User: What is the target, and where does the binder sit? Here are the sequences.

Target: MSQLGDLRQELVDALDGLDLNLYTHVPGRMALPGAFIMAGSPYIESGETLGERTVRFEVVVCTQAGDNNSETSALDELIESAQAALEAEDWLVEQVSQPYAMSFNNAQGLVTAITVTTPVTFTQGA

Starting nanobody: EVKLVESGGGLVQPGGSLRLSCAASGFAVGLNVMAWYRQTPGKQRDLVADISVDGDTYYGDSVKGRFTISRDNTKNTVYLQMNSLKPEDTAVYYCTAQIADSGSRPTIEYSWGQGTQVTVSS

The predicted pose of the binder on its target:
């Protein structure tokens, strides 16, 4: 598995305690509540020091789409728990988007993106 | 530019086989969810099969055990092997891709091919 793949697995493992359906990539069929990982934008950029890169992922947290206050409160609690779990594993939370709709083959989700970064020294090349 | 081109459709007798191909460009099939849908006139498109990035597959109940979705990442192509074809399988078959985009916020964009006709009749 690549270093980037290992990092995706670290993100999934950090969230394992949150009773979520977890995916290292965008799933076609989404079980809710859940989370999946996307490469961030920019995915890899210069780090603060020579030889380091900053790697960025989007951790997309997903709940069943709804239109009431209890679903909004549940999503807020999930966001707070997810970002705390990610920070506990030394991921820098760069931003959290406002909630928005996302369609999967089997469901409509209410989702938010937690943008996280970590410094990485890649061991191949150079 | 994302592009999907289906091929391999045709006329076949019941019990026969066909292999559909979906050549993709502008994105990598191995990094995106790929699927086959089919549509008969006057009806909504039905999901036939999908394959996830991890290689997990899903099949609709009416085709399970008879159809197989696969991909070849080096050719950037997705296949649908259709065996034991029945008249009920007659439809236009569409290849689709769910293209993930991390722009200002993560989105999933659905891209569709032009379709290929499969006709199963004696």

Advisor: The target is a DUF3168 domain-containing protein. Its site combines strand residues, including M38, E58, Y100, M102 and F104, with loop residues such as V26 to R29 and N105. The nanobody's CDR3 lies across the strands, while CDR1 and CDR2 face the loop around target G28. Numbering is sequential along each chain and follows no antibody scheme. However plausible, all the structures and binding effects here are computed predictions, not measurements.

User: Would you expect V53K with Y58R to loosen the binder's hold?

Advisor: Yes, the predicted hold is far looser. In the starting design, binder V53 rests against target H25, and binder Y58 against target R29. The variant has no reliable pose, so its contacts are unknown. Two added positive charges near R29 may be unfavorable, but neither substitution can be singled out. The start remains the baseline.

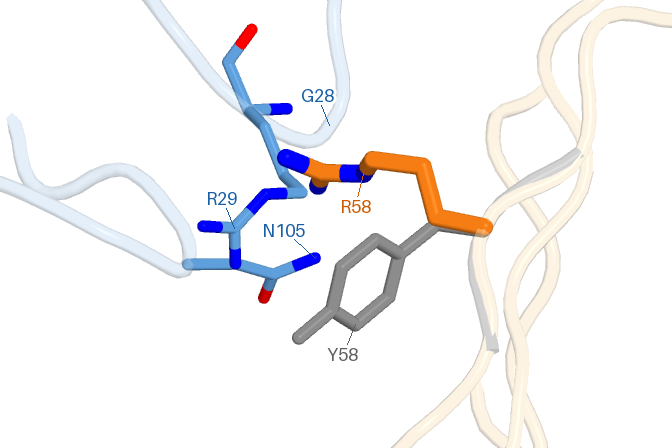
Y58R laid onto the earlier pose, with the old side chain gray, the new one orange and target G28, R29 and N105 blue. Each close-up shows one of several predicted models, with close polar atoms joined by dashes; the text goes by what most predictions agree on, which may be fewer bonds.

User: Would A28S with D101R help or hurt the interaction?

Advisor: Help, according to the prediction, and this becomes the baseline. Binder position 28 has no stable contact either way, position 101 only grazes target M38 before and after, and binder P106 loses its contact with target V60. The contacts don't explain the gain.

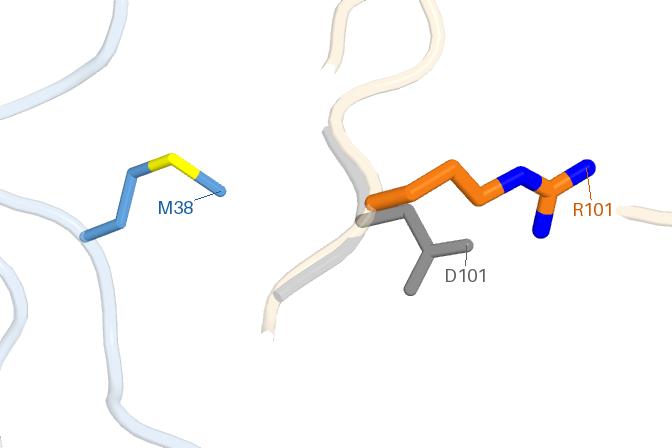
D101R beside target M38.

User: Can you tell me whether D50Q with Y58F damages the interface?

Advisor: No, predicted binding holds about level, so the baseline stays. Where binder D50 only skims the target, Q50 lies against target G28 and hydrogen-bonds to N105, for no net benefit. Binder F58 keeps the contact with target R29, suggesting that the tyrosine hydroxyl is dispensable.

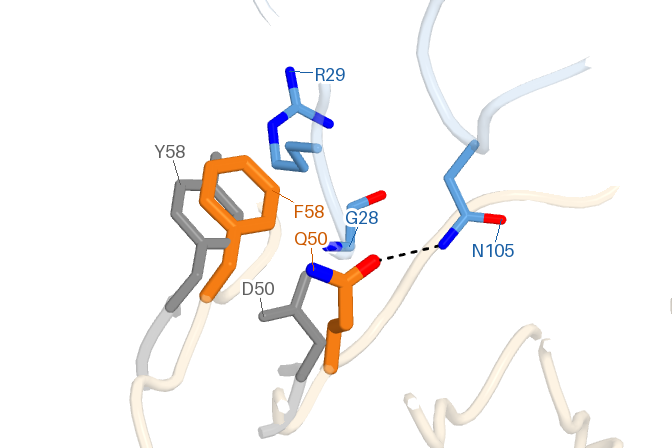
D50Q and Y58F with target G28, R29 and N105.

User: Would you expect V53Q with P106H to loosen the hold?

Advisor: Yes, the modelled hold loosens greatly. In the baseline, binder V53 touches target H25, while binder P106 nestles against target M38, E58 and A113 and makes a backbone hydrogen bond to Y100. The variant cannot be placed with confidence. Histidine may fit poorly in proline's space, though V53Q could contribute.

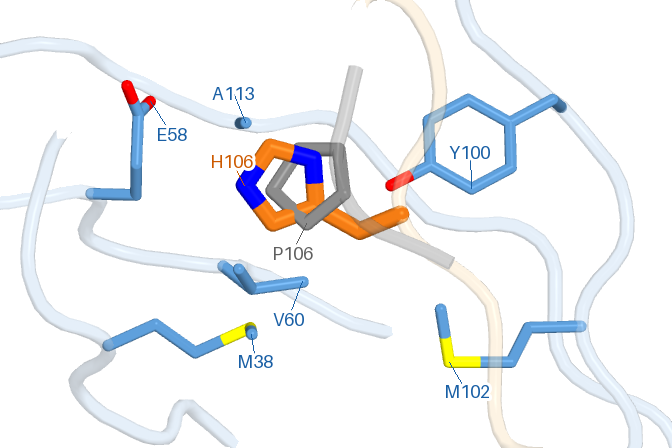
P106H among target M38, E58, Y100 and A113.

User: Would S52E help or hurt?

Advisor: It is predicted to help. Binder S52, in CDR2, has no lasting contact, whereas E52 lies against target P27 and hydrogen-bonds to the backbone of G28 and R29. The longer side chain probably brings its carboxylate within reach of that loop's amides. Binder D50, Q98 and A100 also gain contacts with the loop, while binder V53 leaves target H25 and binder Q98 loses its bond to target N105. S52E joins the baseline.

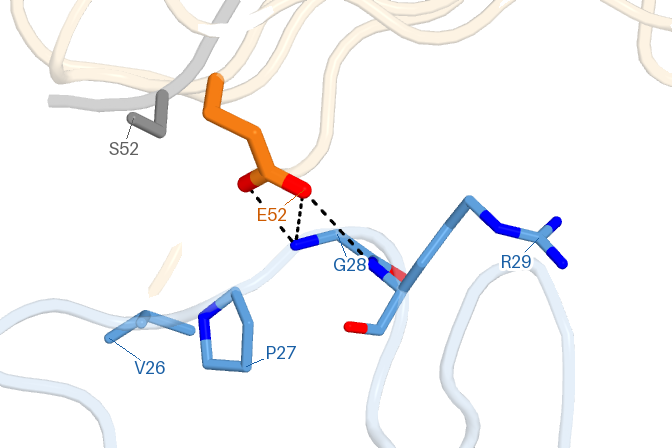
S52E beside the target loop from V26 to R29.

User: Does I108S damage the interface?

Advisor: Yes, predicted binding suffers. Binder I108 sits on a hydrophobic patch formed by target V26, M102 and F104, and serine only brushes the first two. A small polar side chain probably leaves that greasy surface poorly covered. Binder Y110 also stops packing against target S103.

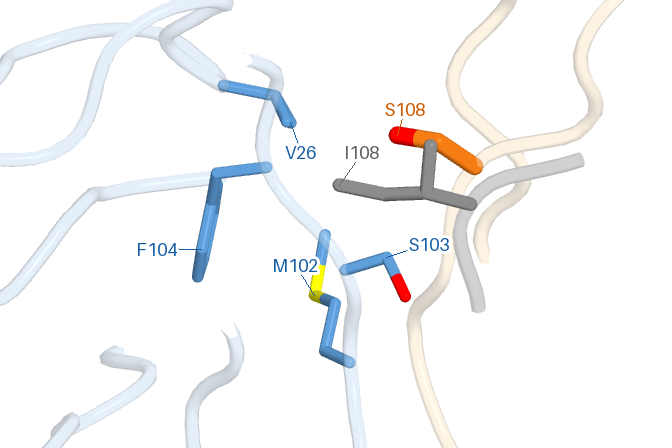
I108S with target V26, M102, S103 and F104.

User: Would you expect V53A with S104Y to weaken the hold?

Advisor: Yes, the computed hold weakens. Binder A53 gains a contact with target H25, and binder Y104, like the serine, only skims target Q95, S97 and A113. Elsewhere, binder D50 and E52 lose contacts with target R29, and binder A100 with target V26. That poorer grip on the loop may be the cause, and either substitution could be behind it.

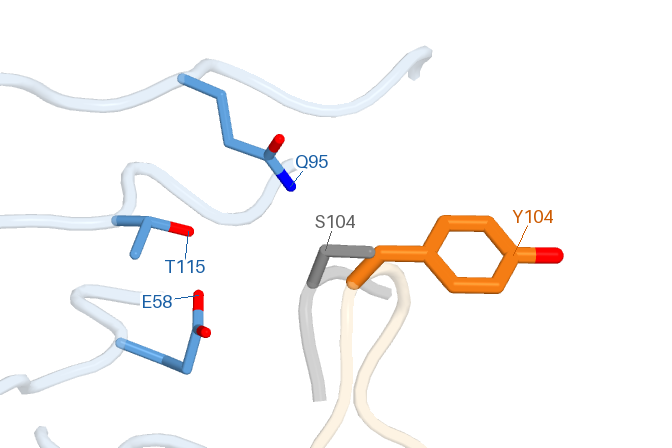
S104Y near target E58, Q95 and T115.

User: Would G103Y help or hurt the interaction?

Advisor: Hurt, by the prediction. Binder G103 lightly touches target S41 and E58, and the much larger tyrosine only grazes S41. Binder A100 gains target M38, but binder Y110 loses its packing against target S103. Glycine may permit a CDR3 shape that tyrosine disfavors.

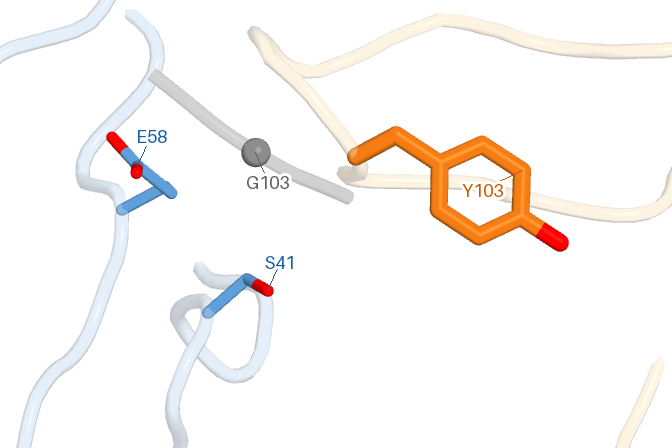
G103Y near target S41 and E58.

User: Can you tell me whether P106R with T107L damages the interface?

Advisor: Yes, binding is expected to suffer badly. Binder R106 gives up proline's contacts and merely brushes target Y100. Binder L107, replacing a threonine that hardly meets the target, now lies on target M38, V60 and Y100 and takes over the backbone hydrogen bond. CDR3 seems to shift, at a cost: binder S102 loses its bond to target A39, and binder R105 comes off target Y100.

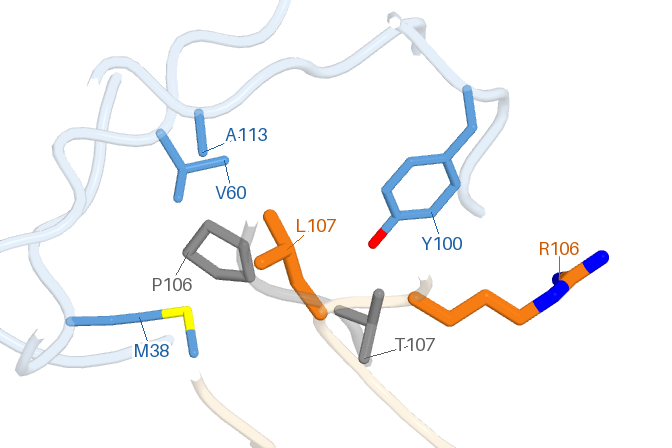
P106R and T107L with target M38, V60, Y100 and A113, the old binder laid onto the new pose.

User: Would you expect V33K with R105L to loosen the hold?

Advisor: Yes, it is predicted to loosen sharply. In the baseline, binder V33 sits against target G28, and binder R105 against target Y100. Lysine may crowd the loop, or leucine may replace arginine poorly on the aromatic ring, but the variant has no dependable pose to tell these apart.

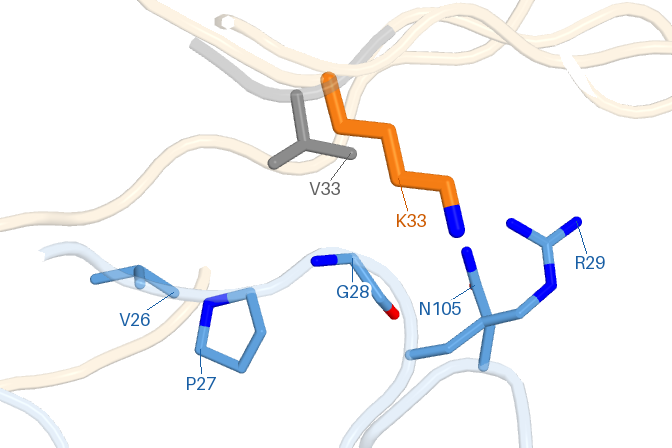
V33K with target V26 to R29 and N105.

User: Would Y58K help or hurt?

Advisor: Neither, really: predicted binding is about the same, and the baseline keeps Y58. Lysine still lies along target R29 despite their like charges. A few contacts go, including binder Y37's bond to target N105, while binder V53 regains target H25. Position 58 apparently needs no ring and can tolerate a positive charge.

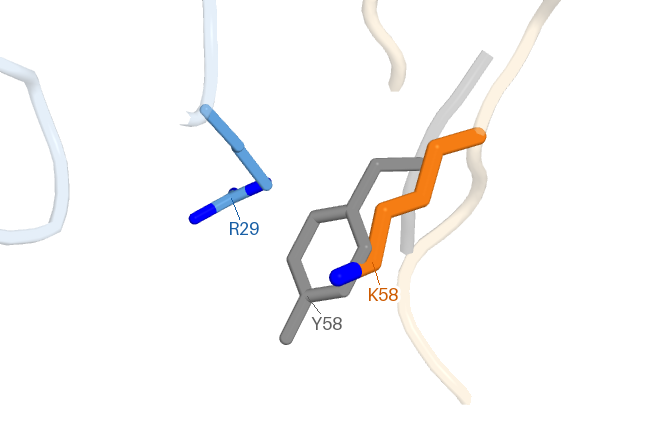
Y58K beside target R29.

User: Does R101L with S102N damage the interface?

Advisor: No, modelled binding holds about steady. Binder L101 grazes target M38 just as arginine does. Binder N102 keeps serine's hydrogen bond to the backbone of target A39, adds one to E58 and leans on M38. The extra contacts bring no clear advantage, so neither substitution is carried forward.

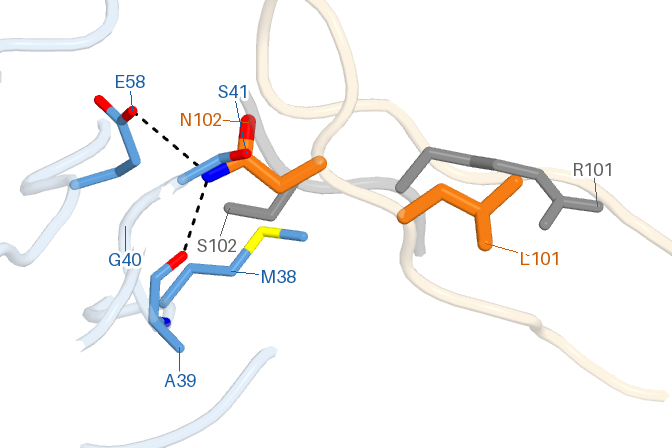
S102N and R101L with target M38, A39 and E58.

User: Would you expect G103Q with I108K to loosen the hold?

Advisor: Yes, the predicted hold is far weaker, with no trustworthy pose. Lysine would put a charge where binder I108 covers target V26, M102 and F104, and glutamine replaces the flexible glycine near target S41. Both positions fare worse when substituted alone with other residues, so both may contribute.

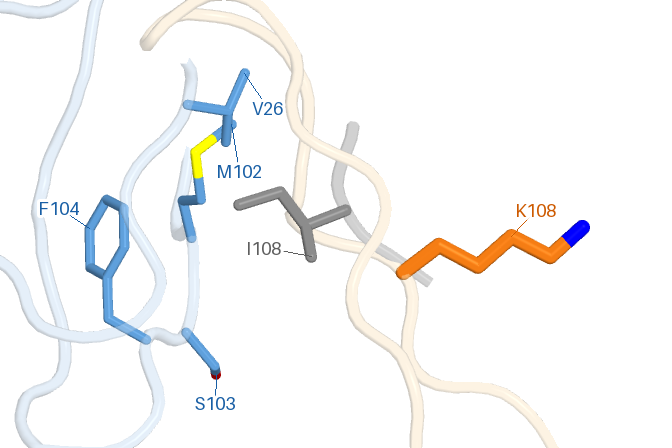
I108K laid onto the earlier pose, with target V26, M102 and F104.

User: Would T107L with I108Q help or hurt?

Advisor: Hurt, and heavily, in the prediction. Binder L107 loses threonine's faint touch on target M102. Binder Q108 still meets target M102 but no longer V26 or F104. This fits a need for a hydrophobic side chain at 108, although T107L may share the blame.

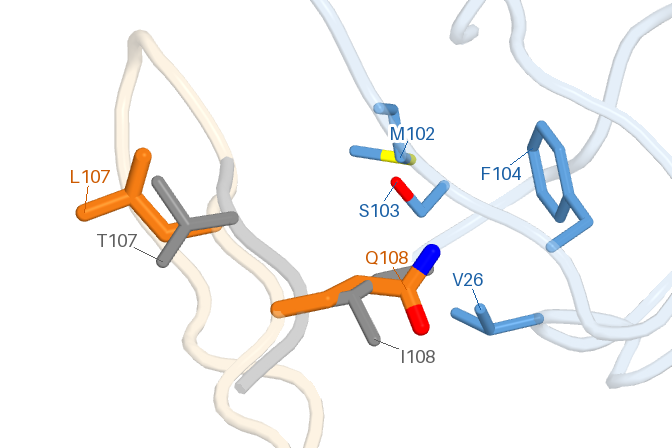
I108Q and T107L with target V26, M102 and F104.

User: Can you tell me whether R101Y with S104G damages the interface?

Advisor: No, it is predicted to benefit binding, and it becomes the baseline. Binder position 101 still only grazes target M38, and binder position 104 still skims target E58, Q95 and their neighbors. The new contacts lie elsewhere: binder D50 hydrogen-bonds to target N105, and binder E52 settles against target G28. Glycine may let the binder seat more comfortably, but neither substitution is tested alone.

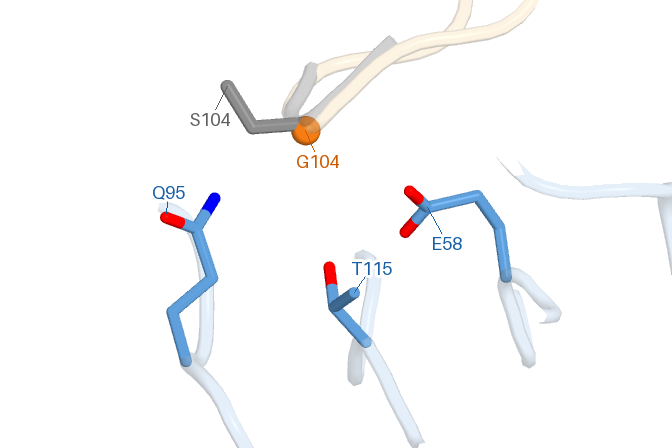
S104G near target E58, Q95 and T115.

User: Would you expect Y58R with S102P to loosen the hold?

Advisor: Yes, the computed hold loosens. Proline has neither a hydroxyl nor an amide hydrogen to donate, and binder position 102 loses its bond to the backbone of target A39. Binder R58 stays against target R29, now pairing like charges. Binder D50 leaves that arginine, and both it and binder Y37 lose their bonds to target N105. Since Y58K is tolerated, charge alone seems an incomplete explanation.

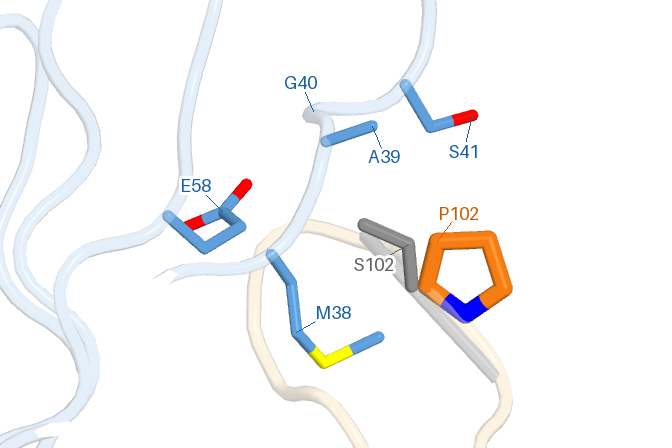
S102P with target M38, A39, S41 and E58.

User: Would P106E help or hurt the interaction?

Advisor: It is predicted to hurt severely. Binder E106 keeps the backbone hydrogen bond to target Y100 and still touches M38 and E58, but loses proline's contacts with V60 and A113. Its carboxylate also sits close to that of target E58. Repulsion and lost hydrophobic packing are the likely costs, perhaps along with a floppier CDR3.

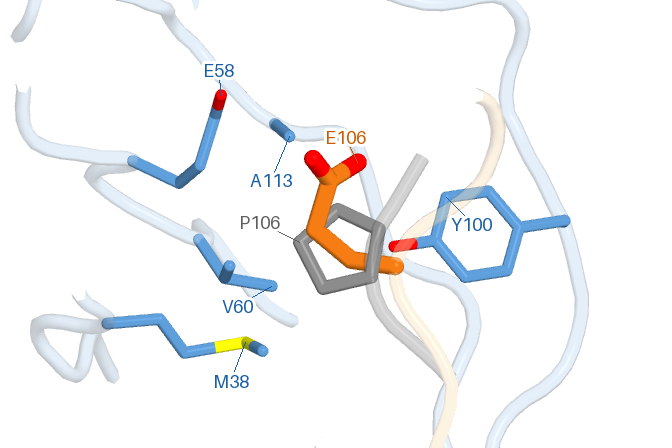
P106E among target M38, E58, V60, Y100 and A113.

User: Does A35L with P106F damage the interface?

Advisor: Yes, predicted binding suffers greatly. Binder position 35 scarcely reaches target N105 with either side chain. Binder F106 meets target F36, M38, V60 and M102, but loses E58, A113 and the bond to Y100. Binder I108 also leaves target F104, and binder Y110 leaves target S103. The bulky ring may displace CDR3, though A35L cannot be excluded.

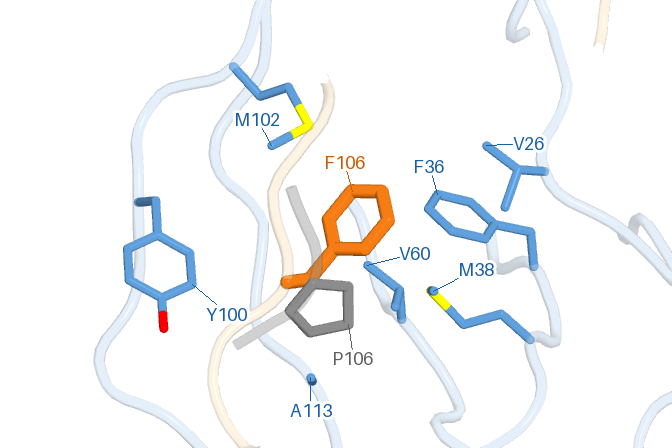
P106F among target F36, M38, V60, Y100 and M102.

User: Which design comes out best overall?

Advisor: The one carrying A28S, S52E, D101Y and S104G relative to the start. It is predicted to bind far better, with a confidently modelled interface.

Final design: EVKLVESGGGLVQPGGSLRLSCAASGFSVGLNVMAWYRQTPGKQRDLVADIEVDGDTYYGDSVKGRFTISRDNTKNTVYLQMNSLKPEDTAVYYCTAQIAYSGGRPTIEYSWGQGTQVTVSS

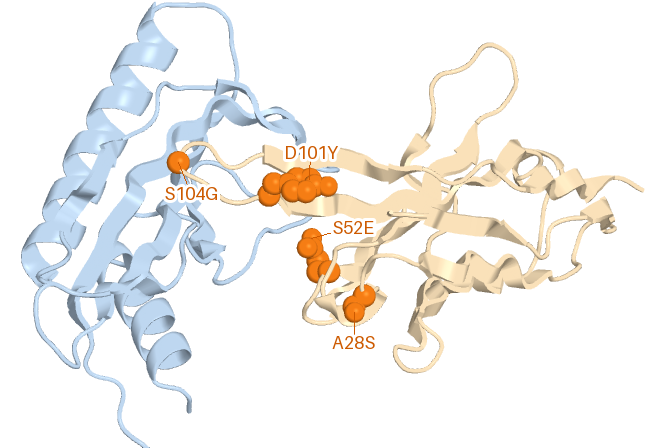
The whole final complex, with the target pale blue, the binder pale orange and the side chains that differ from the start as orange spheres.

User: What does this target want from a binder?

Advisor: The predictions favor a CDR3 anchored by proline at 106, against target M38, E58, V60 and A113, and by a hydrophobic residue such as isoleucine at 108, over target V26, M102 and F104. Around these, serine or asparagine at binder 102 bonds to the backbone of target A39, binder R105 rests on target Y100, and binder Y110 bonds to the backbone of target S103. Glycine is favored at binder 103, and possibly at 104.

In CDR2, they favor glutamate at 52 to hold the backbone of target G28 and R29. Binder D50 and framework Y37 bond to target N105, while binder 58 accepts some variety.

They disfavor polar or charged residues at binder 108, charged or bulky replacements for P106, especially an acid beside target E58, and probably large rings at binder 103 and 104 or proline at 102.